Binder mutants against the DUF4234 domain-containing protein from Deefgea

Target, DUF4234 domain-containing protein: MDRKEIITLMKSQSTWRLYFFSMFSLGIYTAYYIQQQSQKLAQIPNMPPISSNFINSTIAAYGLGAAFTVASFFVPPEHTINLTSTAFALISNVMALLWAFQMRQRLNTRLELSPKYADWFHGGWTFLFTALYINYKINQLHADQDLGIAS
Starting design, a 63-residue minibinder: DSAAFFLYLFYYAKQYILVKRYFKLAKKYAKDGSEETKEEMKETLREMAITKKLHFAAGFAML

Folding the sequences together gives this model.
Amino acid sequence: MDRKEIITLMKSQSTWRLYFFSMFSLGIYTAYYIQQQSQKLAQIPNMPPISSNFINSTIAAYGLGAAFTVASFFVPPEHTINLTSTAFALISNVMALLWAFQMRQRLNTRLELSPKYADWFHGGWTFLFTALYINYKINQLHADQDLGIAS
Amino acid sequence: DSAAFFLYLFYYAKQYILVKRYFKLAKKYAKDGSEETKEEMKETLREMAITKKLHFAAGFAML
Repeated sequence: MDRKEIITLMKSQSTWRLYFFSMFSLGIYTAYYIQQQSQKLAQIPNMPPISSNFINSTIAAYGLGAAFTVASFFVPPEHTINLTSTAFALISNVMALLWAFQMRQRLNTRLELSPKYADWFHGGWTFLFTALYINYKINQLHADQDLGIAS
Repeated sequence: DSAAFFLYLFYYAKQYILVKRYFKLAKKYAKDGSEETKEEMKETLREMAITKKLHFAAGFAML
């Protein structure tokens, strides 16, 4: 499986669409994106897969976070549901961060990307934007190969 | 846009601080049982509710 095939496989959607649906689904769409991109990653030969336990735990954290956030709208603000919803939101964001670094490491290694060139997945941007940066960078690499720009 | 992103990060960090503070107060309440500590725990939960809404609003402002 060559570089073009990998980038085409990993191409998903515009980063604005991903952000918009994530906001309106209380993060659930991000969990869906993580699951889908991890399933695509597993189709690539010689690619270490992301643990199914990690992916399922990420989906559970996002789902519980969204459910408790909705529930928190129906109780007084001093109710302990606000602690539960806040805790799962923090856990889910940490899991998305960990996922983004796993994706960065796998794609940089498999595509043999170098910090010398612009096509490398940057660690700082991965830390700040997690799944949004991963999607943005895949879109950038896909657009670059359509224009015949290779690194 | 920049201001919205900084508010997003600020309110995210504040949520972590408030969770940590709640558990400190819970440990204190387990030892002393005081109504003052219990009321501080309730106030921390109220701040979590407000901070979550502000974090969400900052995320919308980034759209």

The structures and the effects of each replacement described here are a prediction model's estimates; nothing has been measured.

The first mutant carries L45K. L45 sits in the binder's second helix, where it packs against the target's E78, T80 and L83. Computed binding goes down sharply, and the starting design stays the parent. The model no longer settles on a reliable placement for the mutant, so there are no new contacts to read. A likely reason is that lysine puts a charge where leucine had greasy contact with L83.

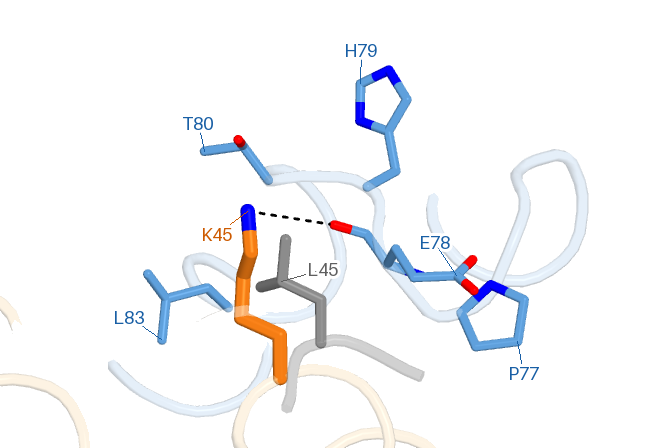
L45K in close-up, with the old side chain gray, the new one orange and the target's P77, E78, H79, T80 and L83 blue. Only one of the repeated predictions is pictured each time, with dashes for its possible hydrogen bonds; some don't hold up in repeat predictions, and the text doesn't count them.

The next mutant, R46H, changes the neighboring position. In the parent, R46 packs on the target's P77 and E78 and forms a salt bridge with E78. The replacement is predicted to be damaging, and the parent is unchanged. Again the modelled complex has no dependable arrangement. Histidine is shorter than arginine and mostly uncharged at neutral pH, so it is probably a poorer partner for the acidic E78.

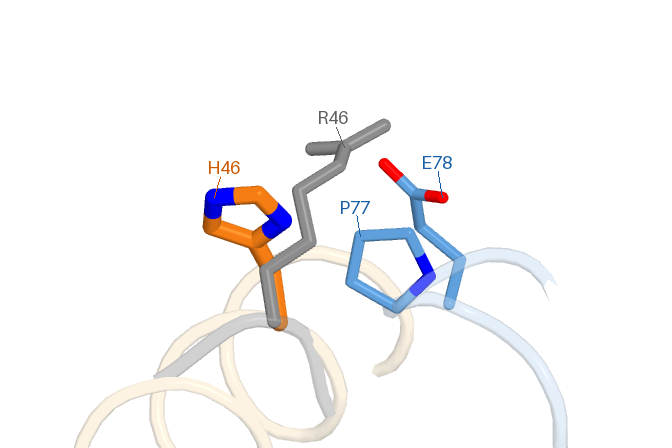
R46H in close-up, with the target's P77 and E78.

Two replacements come together in the next mutant: F5D, early in helix 1, and L63A, at the binder's last residue. F5 packs on the target's F129, while L63 packs on Y19 and F20 of the target. Predicted affinity falls, and the starting design remains the parent. Neither new residue has a trustworthy position in the model. Both changes take away greasy surface, and F5D adds a charge as well, but the pair can't be separated here.

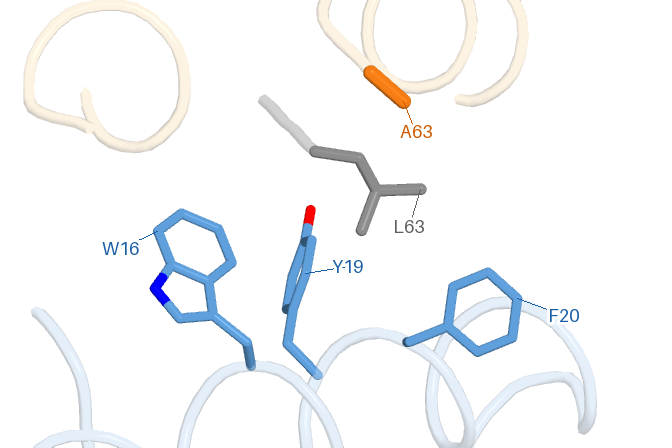
L63A in close-up, laid onto the earlier design's pose, with the target's W16, Y19 and F20.

Helix 1 also carries the next pair, L9F and Y12L. L9 has no steady contact with the target; Y12 packs on the target's L90 and N93. This mutant is predicted to bind much more tightly, and it becomes the new parent. F9 now reaches the target's L128, and L12 keeps N93. Nearby, the binder's Q15 and Y16 both pack on L90, and the Y16 side chain hydrogen-bonds to the backbone there. The larger aromatic ring at position 9 may help by covering more greasy surface, though the pair shares the credit.

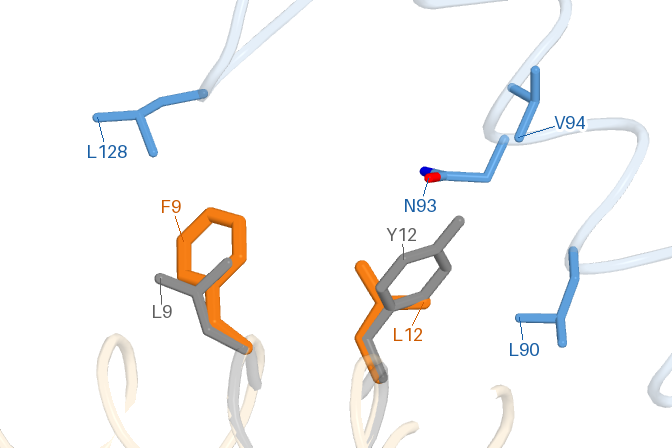
Y12L and L9F in close-up, with the target's L90, N93, V94 and L128.

A49T follows, in helix 2. The parent's A49 is a small residue lying against the target's P77. The replacement is expected to hurt badly, so the parent stands. This happens even though T49 still packs on P77 and gains hydrogen bonds to the backbone of P77 and to N82. Meanwhile Q15 and Y16, over on helix 1, lose their contacts with L90. Perhaps the extra bulk at 49 shifts the binder, at a cost the new hydrogen bonds don't repay.

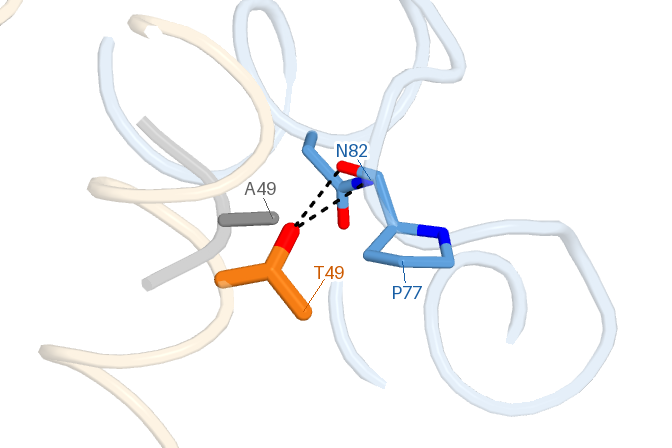
A49T in close-up, with the target's P77 and N82.

In F60Y, a phenylalanine near the end of helix 2 gains a hydroxyl group. F60 packs on the target's F24 in the parent. Computed binding drops by a wide margin, and the replacement is not kept. Y60 packs on both M23 and F24 and hydrogen-bonds to the backbone of M23, while Q15 and Y16 lose contacts with L90. The likeliest reading is that a polar group is unwelcome in such greasy surroundings, even with a hydrogen bond to offset it.

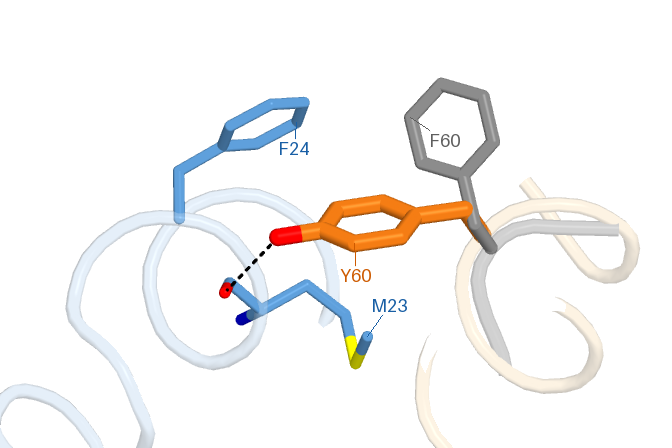
F60Y in close-up, with the target's M23 and F24.

Next comes Y16L, in the middle of helix 1. The parent's Y16 packs on the target's L90 and V94, and its side chain hydrogen-bonds to the backbone of L90. The mutant is predicted to bind more weakly, leaving the parent as it was. L16 still packs on L90, but the hydrogen bond and the V94 contact are gone. Leucine has no hydroxyl and is smaller than tyrosine, which probably accounts for both losses.

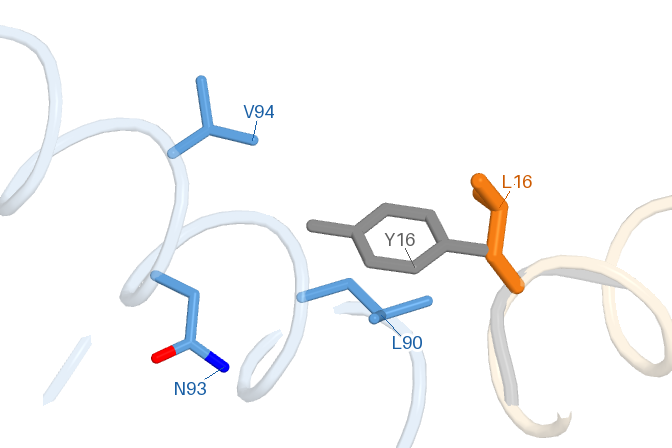
Y16L in close-up, with the target's L90, N93 and V94.

L45I returns to the position on helix 2 that packs on the target's E78, T80 and L83. This replacement is predicted to be advantageous, and the mutant becomes the parent. I45 touches the same three residues. Around it, the binder's M48 gains T86 and A49 gains N82, while V19 and F23 give up contacts with L83. Isoleucine is as greasy as leucine but differently branched, so a better fit is possible, though the contacts don't settle it.

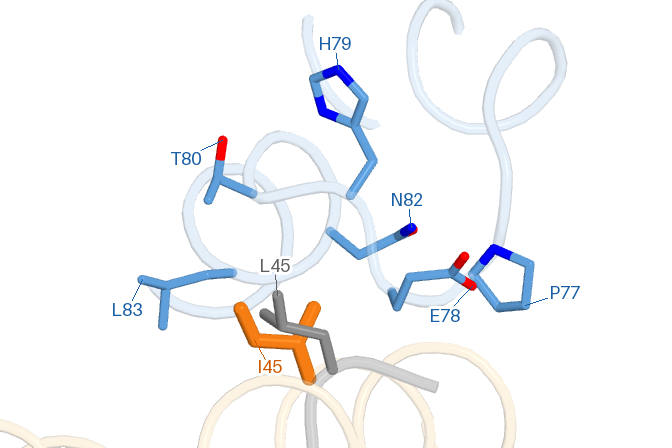
L45I in close-up, with the target's P77, E78, H79, T80, N82 and L83.

The next mutant combines F9L with Q15Y, both on helix 1. F9 packs on the target's L128 and F129, and Q15 on T86 and L90. Predicted affinity falls steeply, and the parent carries on unchanged. The model gives no reliable placement for either new side chain. F9L removes an aromatic ring and Q15Y adds a bulky one, so either could be to blame.

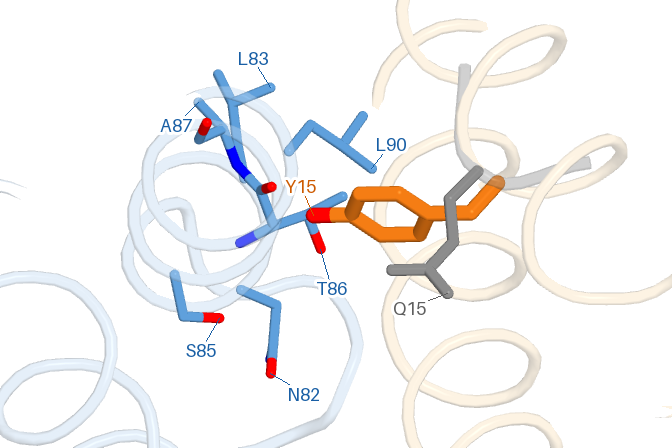
Q15Y in close-up, laid onto the earlier design's pose, with the target's N82, L83, S85, T86, A87 and L90.

F9L appears again, this time with L12T. In the parent, F9 lies against the target's L128 and F129, and L12 against N93. The pair is expected to hurt, and the parent holds its place. L9 makes only slight contact with L128, and T12 only grazes L90 and N93. Both new side chains are smaller than the old ones, which fits the thinner contact, but the two effects remain tangled.

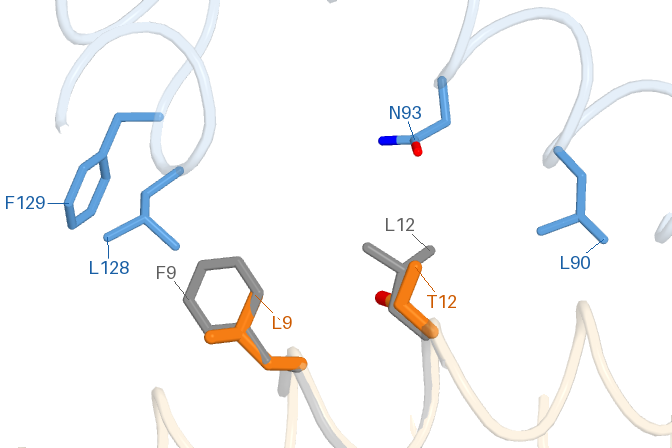
F9L and L12T in close-up, with the target's L90, N93, L128 and F129.

D32E lengthens an acidic side chain at the far end of helix 1, where D32 has no steady contact with the target. The replacement is predicted to be tolerated, with computed binding about level, and the parent is kept. E32 doesn't reach the target either. Since the charge is the same and the site lies off the interface, little change is unsurprising.

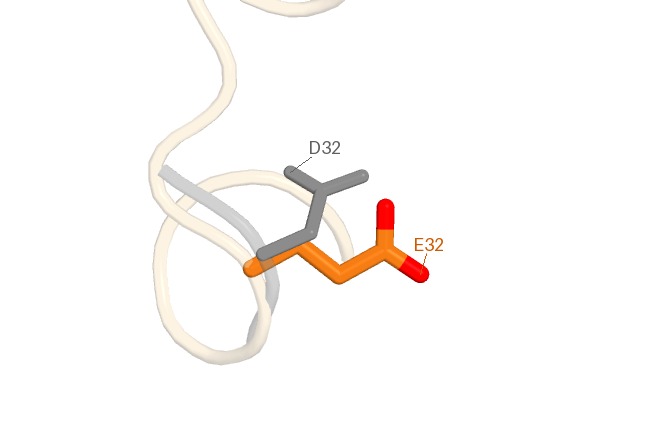
D32E in close-up, with no target residue near enough to be drawn.

F56L swaps an aromatic residue of helix 2 for a smaller greasy one. F56 packs on the target's M23. Computed binding goes up, and this mutant becomes the parent. L56 itself makes only light contact with M23, L26 and F73, while the binder's M62 gains Y19 and L63 gains F24. Its smaller size may let those neighbors sit closer, but the contacts alone don't explain the gain.

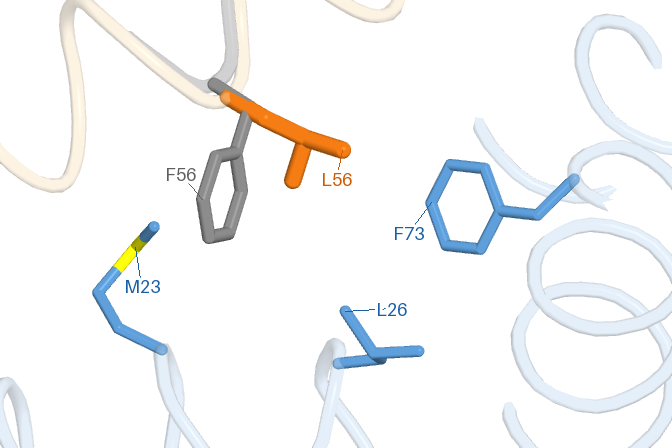
F56L in close-up, with the target's M23, L26 and F73.

A49W and F60Q are made together, both on helix 2. The parent's A49 packs on the target's P77 and N82, and its F60 on M23 and F24. The double mutant is predicted to be severely damaging, and the parent is retained. No dependable docked arrangement emerges. Tryptophan is far bulkier than alanine and glutamine far more polar than phenylalanine; either could do harm, and they aren't tested apart.

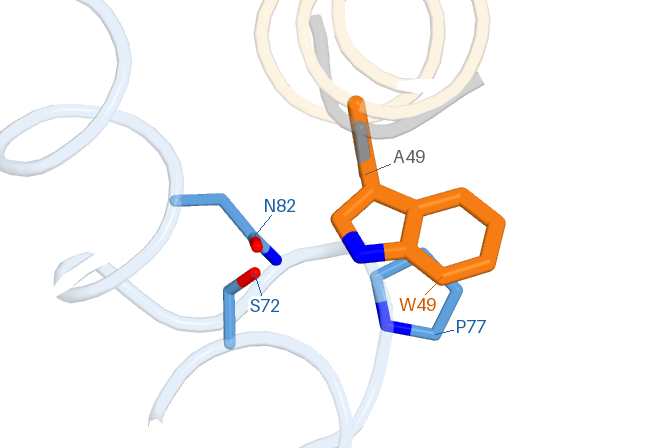
A49W in close-up, with the target's S72, P77 and N82.

M48D places an acid on helix 2, where M48 packs on the target's L83 and T86. The mutant is predicted to bind far more weakly, and the parent stays. D48 keeps T86, now with a hydrogen bond, but loses L83. Elsewhere Q15 loses L90 and I45 loses L83. A negative charge probably suits this greasy patch poorly, and one hydrogen bond doesn't seem to make up for it.

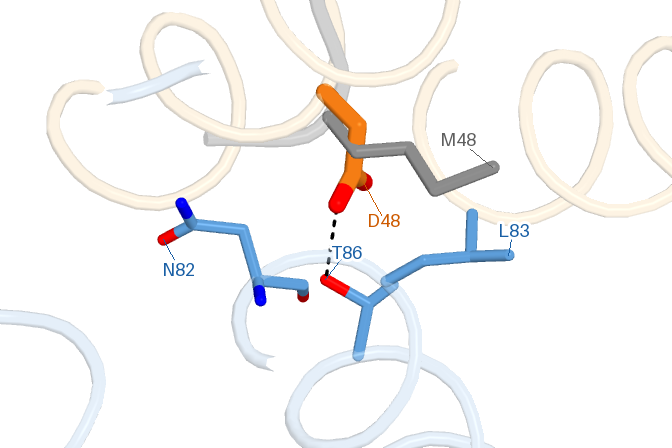
M48D in close-up, with the target's N82, L83 and T86.

The next mutant pairs R46K with F60M. R46 packs on the target's P77 and forms a salt bridge with E78; F60 packs on M23 and F24. Predicted affinity falls, so neither replacement is carried forward. K46 still packs on P77 but without the salt bridge, and M60 touches the same two residues as F60 did. The missing salt bridge is a plausible cause, though losing the aromatic ring at 60 could matter too.

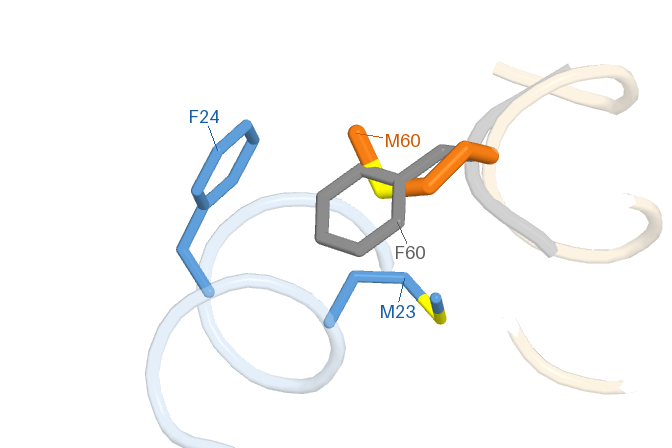
F60M in close-up, with the target's M23 and F24.

L63F enlarges the binder's last residue, which packs on the target's Y19, F20 and F24. Computed binding goes down, and the parent keeps L63. F63 still packs on Y19 and F20 but trades F24 for M23. The ring is greasy enough for this spot, so its size or shape may be the problem.

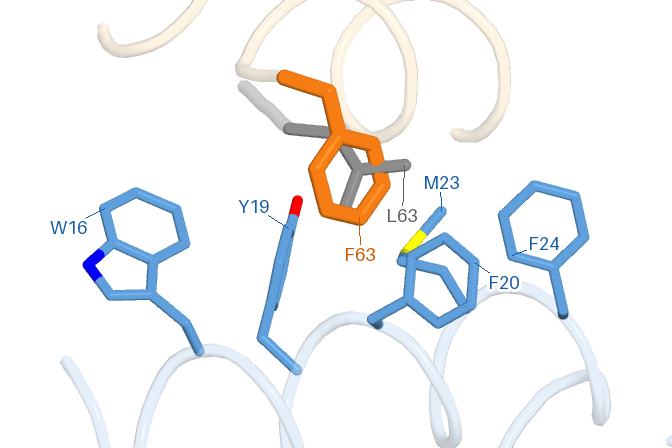
L63F in close-up, with the target's W16, Y19, F20, M23 and F24.

L12S and Y16D together put polar side chains on helix 1. L12 packs on the target's N93 and Y16 on L90. The pair is predicted to be strongly damaging, and the parent is unchanged. The modelled complex loses any reliable arrangement. Both replacements give up greasy surface and Y16D adds a charge, so the shares can't be divided.

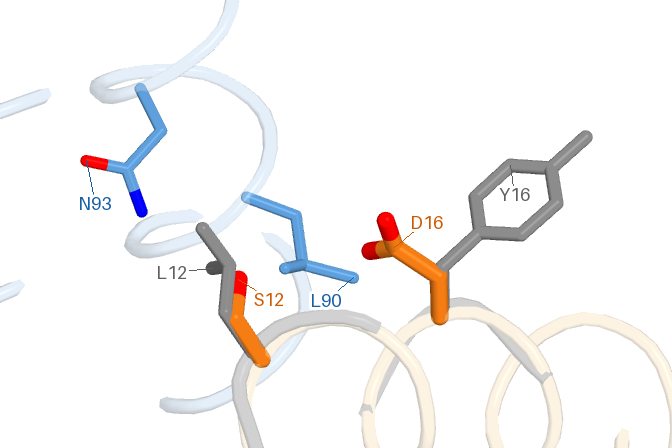
Y16D and L12S in close-up, laid onto the earlier design's pose, with the target's L90 and N93.

The overall best is therefore the F56L mutant, which differs from the start by L9F, Y12L, L45I and F56L. It is predicted to bind much more tightly than the starting design.

Final design: DSAAFFLYFFYLAKQYILVKRYFKLAKKYAKDGSEETKEEMKETIREMAITKKLHLAAGFAML

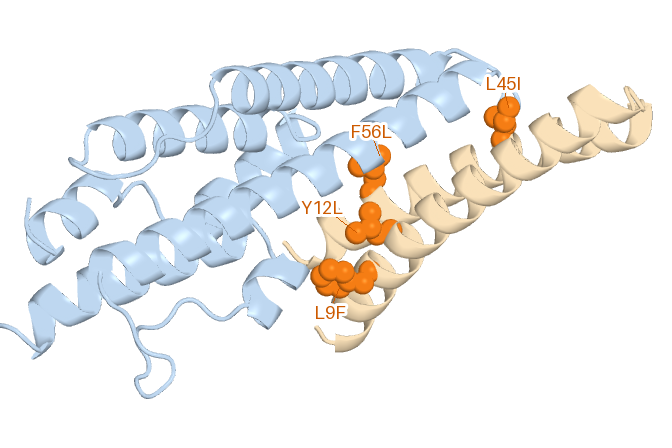
The whole final complex, with the target pale blue, the binder pale orange, and the side chains that differ from the start shown as orange spheres.

What this target wants, as far as the predictions favor anything, is a two-helix binder with a mostly greasy face. On helix 1, F9 against L128 and F129 and L12 against N93 belong to the favored combination, though their separate worth is unknown. Y16 is better kept than cut to leucine. On helix 2, position 45 wants a greasy side chain, isoleucine over leucine, and not lysine. M48 should not become an acid. Position 49 seems to want something small, as threonine alone is already costly. F60 is best left as phenylalanine: a mere added hydroxyl hurts, and the other changes there fared badly in company. Leucine is favored over phenylalanine at 56, and also at 63, where alanine has been tried only alongside F5D. The clear exception to the greasy rule is R46, whose positive charge pairs with the target's E78; histidine is a poor substitute, and lysine is doubtful. The main things to avoid are charges facing L83, extra bulk at 49, and trading greasy contact for a single new hydrogen bond.